Reshaping a nanobody against a Bacillales DUF1508 protein

A phenylalanine sat on a loop of the target, just ahead of a strand, with a leucine close by and a pair of arginines toward the other side of the site. The target was a DUF1508 domain-containing protein from Bacillales, possibly a single domain of it, and the binder was a nanobody of 117 residues. All structures and binding effects described here were computed from modelled interfaces, and none was measured.

Target sequence: MLELVKDIYSPSKAYKVEINKRSRDGLLEIDAYFWDSKWETWLQTSTGFSLTDNIDRAMAIAKEKLRVCSGEIIE

Starting nanobody: QVQLQESGGGLVQAGGSLRLSCAASGSTFSLDLMGWYRQAPGKQRELVAVIFGGTPIYADSVKGRFTISRDNAKNTVYLQMDSLRPEDTAVYYCNAESTRYPGGEYWGQGTQVTVSS

Residues are numbered sequentially along each chain, not by an antibody convention. In the starting model, binder L33 in CDR1 lay against the phenylalanine, target F49, and against L51. Binder I57 in CDR2 covered target L51, T52 and D53, while framework residues Y37 and L47 met target D25 and L27. From CDR3, E97 and E105 formed salt bridges at the target's R22/R24 pair, and T99 paired its backbone with that of F49. Each mutant was compared with the working design, the best one found up to that point.

The first mutant, F52Q in CDR2, was predicted to gain affinity. The phenylalanine had only grazed target F49 and S50, whereas glutamine hydrogen-bonded to the backbone of F49 and L51. An amide side chain can both donate and accept hydrogen bonds, which probably suited this exposed stretch of main chain. Elsewhere, binder I57 picked up target L27 and T99 picked up G48, although R100 lost its bond to the S46 backbone. F52Q entered the working design.

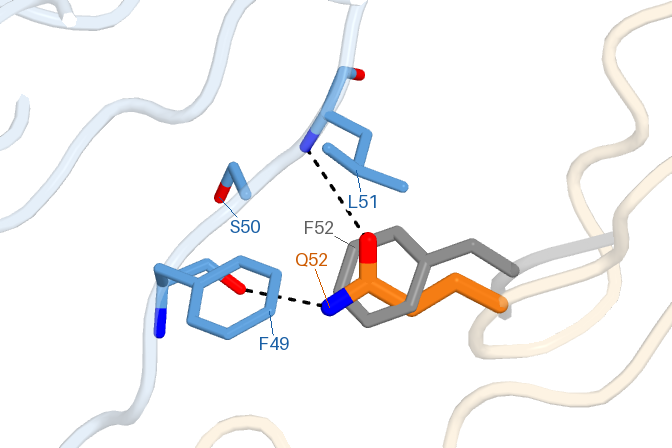
F52Q beside target F49, S50 and L51, with the old side chain gray, the new one orange and target residues blue. These views use one predicted model apiece and draw its polar contacts as dashes; the text counts only contacts that most of the models share.

Within CDR1, the L33I replacement increased the predicted affinity. Isoleucine packed on target F49 and L51 just as leucine had, and some peripheral packing on target R24 and L27 was lost, so the contacts did not explain the gain. A side chain branched nearer the backbone may simply have fitted this hydrophobic patch better. L33I was kept.

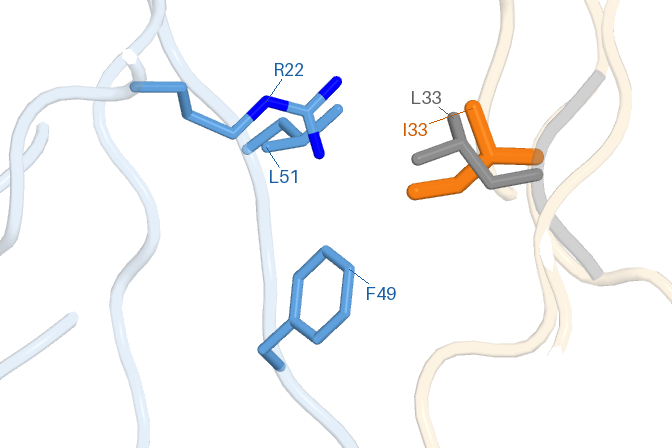
L33I with target R22, F49 and L51.

What V50T/I57A/N95L/E105L did was sharply reduce predicted binding. Binder V50 had lightly touched target L27, I57 had covered L51 through D53, and N95 and E105 had made a hydrogen bond and a salt bridge, respectively, to R24. The mutant could not be placed on the target with confidence. Shrinking a hydrophobic side chain while removing polar partners of an arginine was plausibly costly, but no single replacement could be blamed. None was retained.

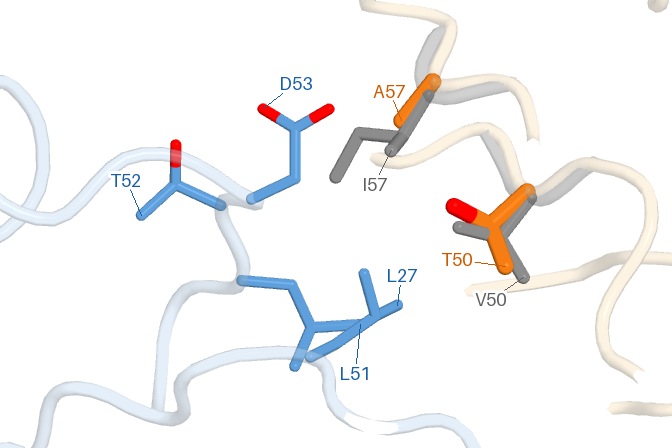
I57A and V50T laid onto the earlier design's pose, with target L27, L51, T52 and D53.

For E97Y in CDR3, the predicted result was poorer binding. Glutamate had formed salt bridges with target R22 and R24. Tyrosine hydrogen-bonded to R22 and packed on F49, and binder Y37 and R100 gained contacts while E105 lost its packing on R24. A neutral ring apparently could not replace a negative charge between the arginines, and E97 stayed.

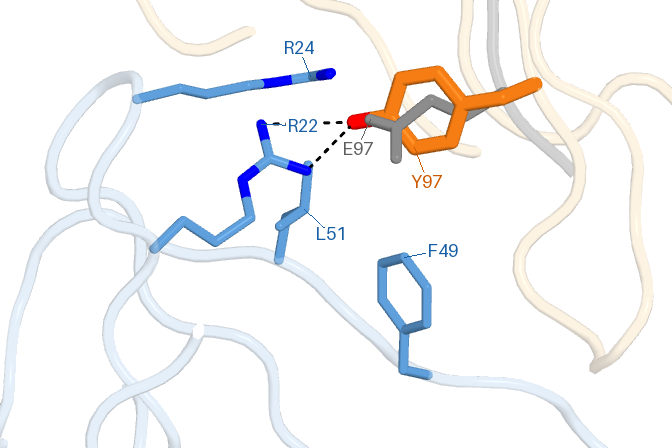
E97Y among target R22, R24, F49 and L51.

When E97R was made, the binder was expected to bind far worse. The model no longer settled on a reliable pose, so new contacts could not be read. The replacement put a positive charge where glutamate had paired with target R22 and R24, and repulsion was the likely cause. The working design again kept its glutamate.

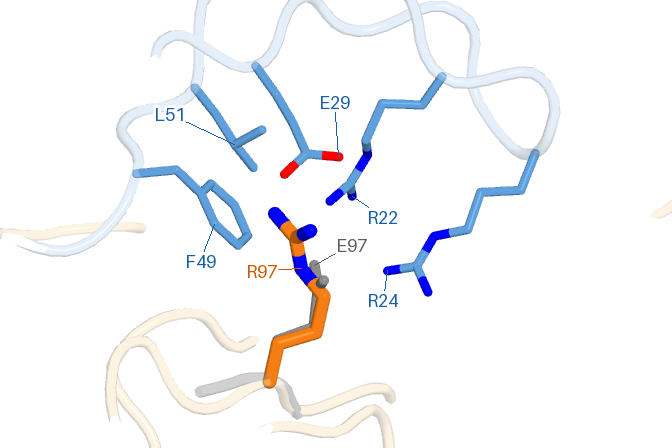
E97R laid onto the earlier design's pose, near target R22, R24, E29 and F49.

Carrying T99P in CDR3, the binder was predicted to bind much like the working design. Proline preserved the packing on target G48 and F49, the main-chain pairing with F49 and a bond from its own backbone to Q44. The threonine hydroxyl therefore seemed dispensable, and the position appeared to work largely through its backbone. With no clear gain, T99P was not adopted.

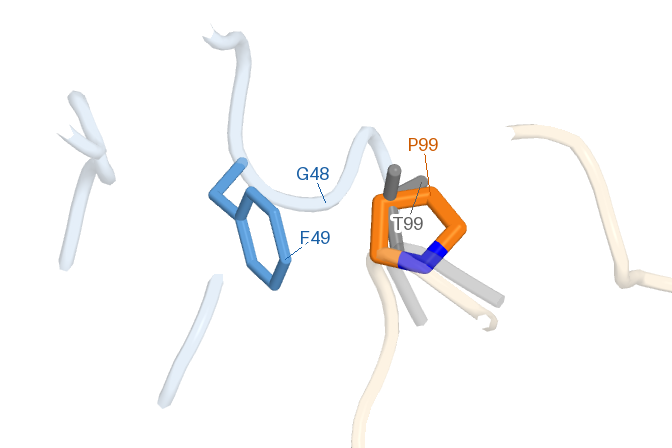
T99P against target G48 and F49.

The prediction for S30L/Q52G/G54E/R100Y was a large loss of affinity. Binder position 30 made no lasting contact in either form. E54 gained a salt bridge to target R57, and Y100 packed on target S46 and G48 where arginine had packed on T47 and G48. Glycine at 52, however, gave up the hydrogen bonds to the target's F49 and L51 backbone. That was the most obvious suspect, though the mutant did not isolate it, and the whole set was dropped.

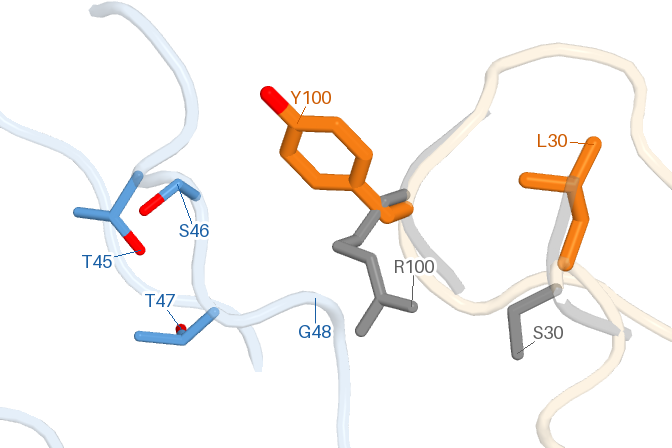
R100Y and S30L, with target T45, S46, T47 and G48.

The combined replacement I33M/Q52R/N95R/E97D greatly decreased the predicted affinity, and no dependable pose emerged. It altered the packing on target F49 and L51, removed the glutamine that bound their backbone, put an arginine in place of a partner of target R24, and shortened the acid that reached R22 and R24. Any of these could have contributed, so aspartate at 97 could not be judged alone. The working design was unchanged.

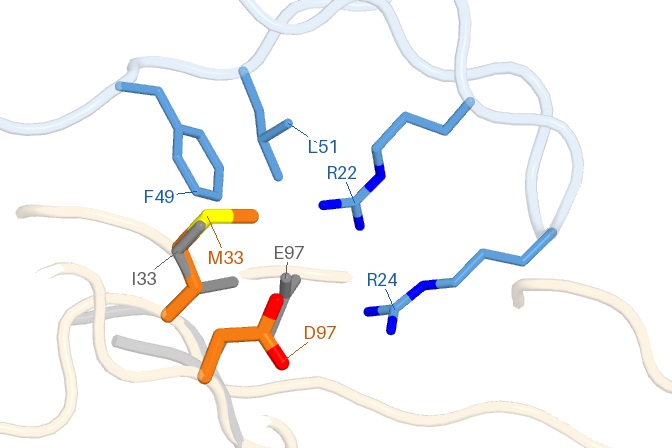
E97D and I33M laid onto the earlier design's pose, with target R22, R24, F49 and L51.

What Y58F in CDR2 did was leave predicted binding about as it was. Either ring only brushed target D53, and the neighboring binder I57 regained contact with target L27. The hydroxyl apparently contributed little at this edge of the interface, and the tyrosine was left in place.

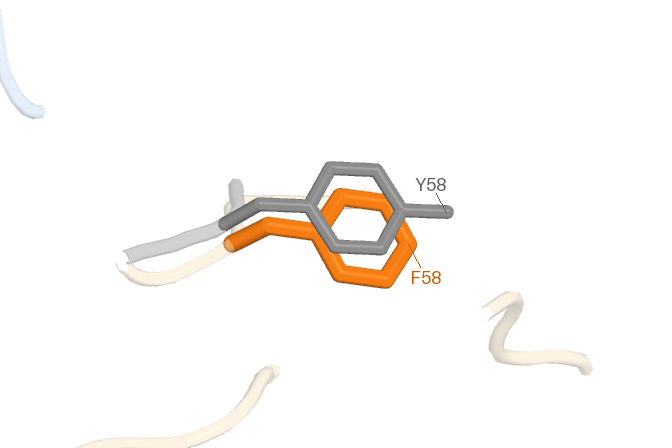
Y58F, with no target residue close enough to be drawn.

For Q52L, the computed outcome was much poorer binding. Leucine packed on target S50 but had no polar atoms in its side chain with which to bond to the backbone of F49 and L51. This single replacement supported the idea that the position depended on hydrogen bonding more than on filling space. Glutamine was retained.

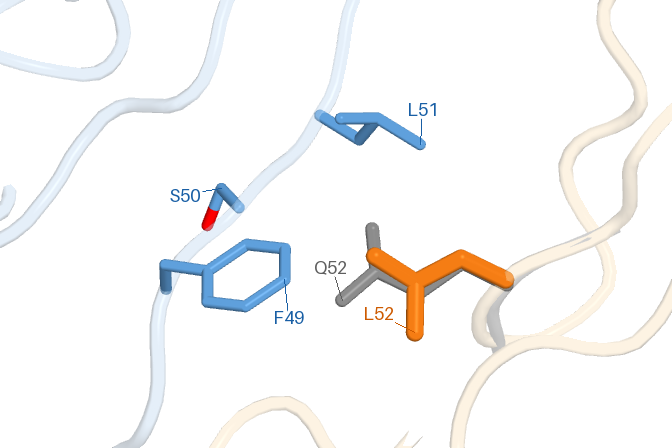
Q52L beside target F49, S50 and L51.

With Q52Y, the binder was expected to bind worse. Tyrosine hydrogen-bonded to target S50 and packed on S50 and L51, but the glutamine's bonds to the target backbone were gone, as was the bond from binder T99 to target Q44. The penalty was smaller than for leucine, perhaps because some polar contact survived. Q52 remained.

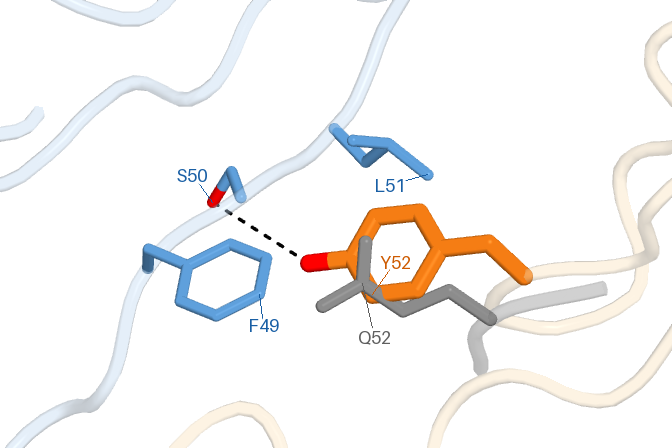
Q52Y beside target F49, S50 and L51.

Carrying T55I/T99S/R100Y/Y101R, the binder was predicted to bind better than the working design. Position 55 in CDR2 stayed clear of the target, S99 kept the threonine's contacts, and Y100 packed on target T47 and G48 as arginine had. The conspicuous difference was at 101, where tyrosine had made no stable contact. Arginine formed a salt bridge with target E29, packed on Q44 and F49, and bonded to Q44 through its backbone. Its long, positively tipped side chain offered a plausible explanation, although it was not tested alone. All four replacements were carried forward.

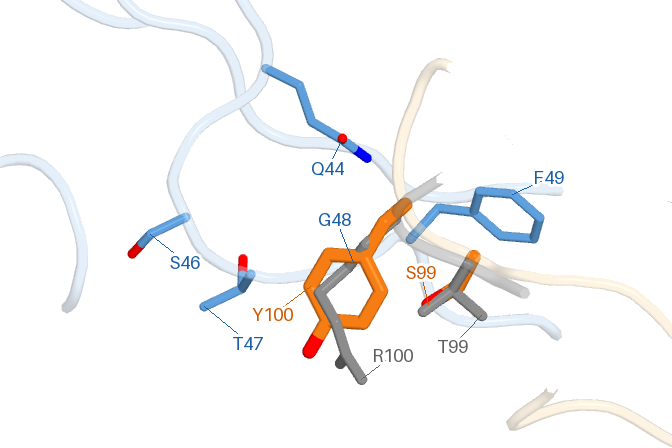
T99S and R100Y along target Q44, S46, T47, G48 and F49.

S99D was predicted to bring a loss in affinity. Aspartate kept the serine's contacts with target Q44, G48 and F49, but binder Y100 came away from T47 and G48, and E105 lost its packing on R24. Since threonine, proline and serine had all been accommodated, the charge may have been unwelcome in this snug position and unsettled the surrounding loop. Serine stayed.

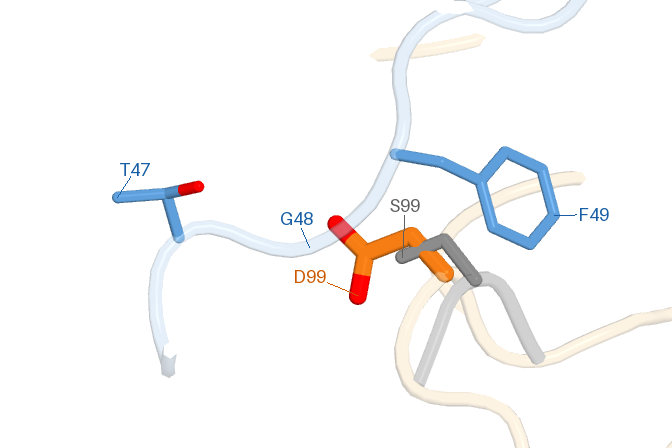
S99D with target T47, G48 and F49.

Within the binder, Q52Y/S99M/R101H/E105S caused a large decrease in predicted affinity. Y52 bonded to the backbone of target F49 but not L51, and M99 held on to F49 while losing Q44 and G48. H101 kept only the packing on F49, without the salt bridge to E29, and S105 offered R24 a hydrogen bond in place of a salt bridge. Q52Y had already been unfavorable alone, but the shares of the others could not be separated. The mutant was set aside.

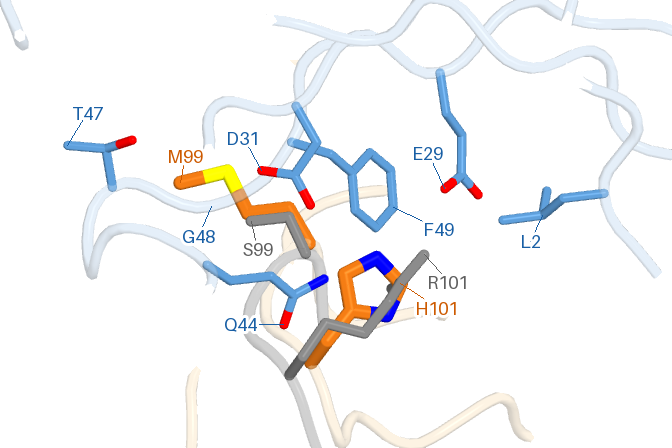
S99M and R101H, with target E29, D31, Q44, G48 and F49.

What Y100P did was reduce predicted binding. Proline still touched target G48 but no longer T47. Next door, binder S99 lost its bond to Q44, its packing on G48 and its main-chain pairing with F49, though it formed another bond to the F49 backbone. Binder R101 also came close to the like-charged target R22. Proline, tolerated at 99, seemed to distort the loop at 100, and tyrosine was kept.

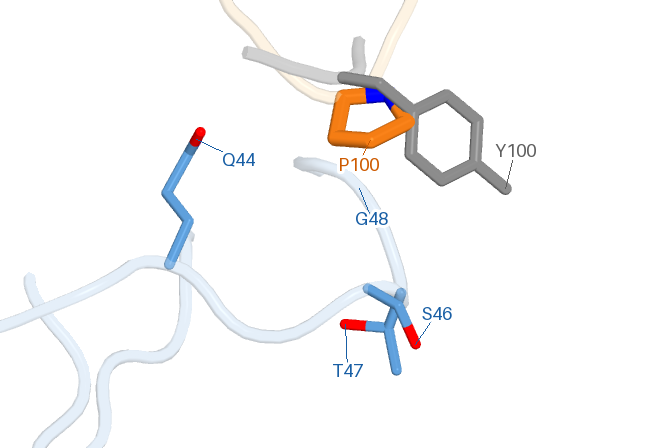
Y100P along target Q44, S46, T47 and G48.

For N95E in CDR3, predicted binding was essentially unaffected. The asparagine by then made only slight contact with target R24, and glutamate formed a salt bridge with it. Because binder E97 and E105 already paired with that arginine, another acid may have had little to add. N95E was not adopted.

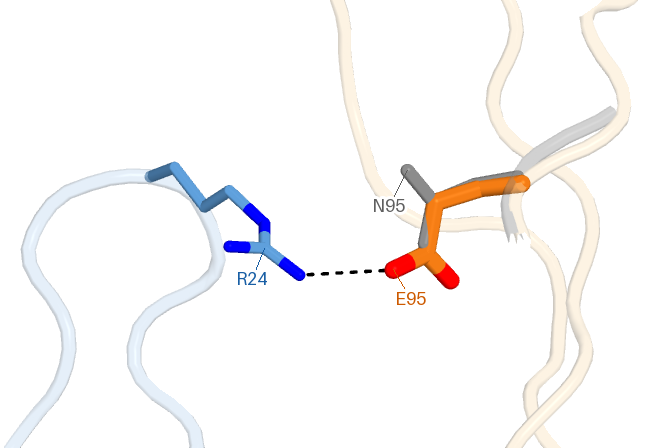
N95E beside target R24.

The best design overall was thus the twelfth mutant, which carried L33I/F52Q/T55I/T99S/R100Y/Y101R relative to the start. Its interface was modelled with confidence, and it was predicted to bind far better than the starting nanobody.

Final nanobody: QVQLQESGGGLVQAGGSLRLSCAASGSTFSLDIMGWYRQAPGKQRELVAVIQGGIPIYADSVKGRFTISRDNAKNTVYLQMDSLRPEDTAVYYCNAESSYRPGGEYWGQGTQVTVSS

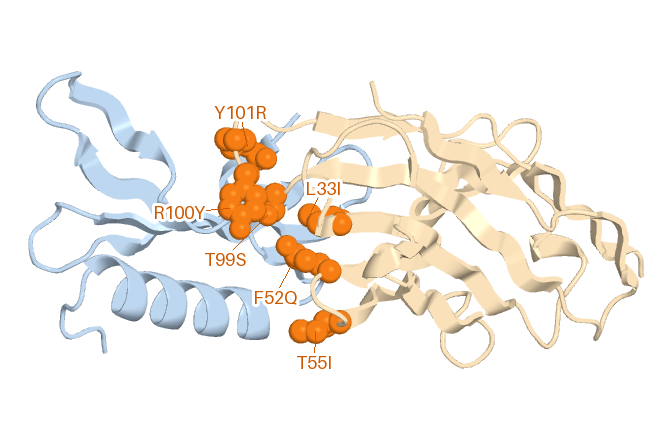
The whole final complex, with the target pale blue, the binder pale orange and side chains that differ from the start as orange spheres.

Taken together, the predictions favored a binder that covered target F49 and L51 with hydrophobic side chains while hydrogen-bonding to their backbone. Binder I33 and I57 supplied the cover, and Q52 supplied the bonds more successfully than phenylalanine, leucine or tyrosine. Along the target loop, the models favored a compact, uncharged residue at 99 and a residue at 100, such as tyrosine or arginine, that could lie on T47 and G48. Framework Y37 and L47 remained against target D25 and L27, although they were never varied.

The predictions also favored matched charges, above all glutamate at 97 facing target R22 and R24. E105 at R24 and R101 at E29 fitted the same pattern, though each was changed only alongside other residues. The replacements to avoid, by these predictions, were those that removed or reversed the charge at 97, gave up the glutamine at 52, or placed aspartate at 99 or proline at 100.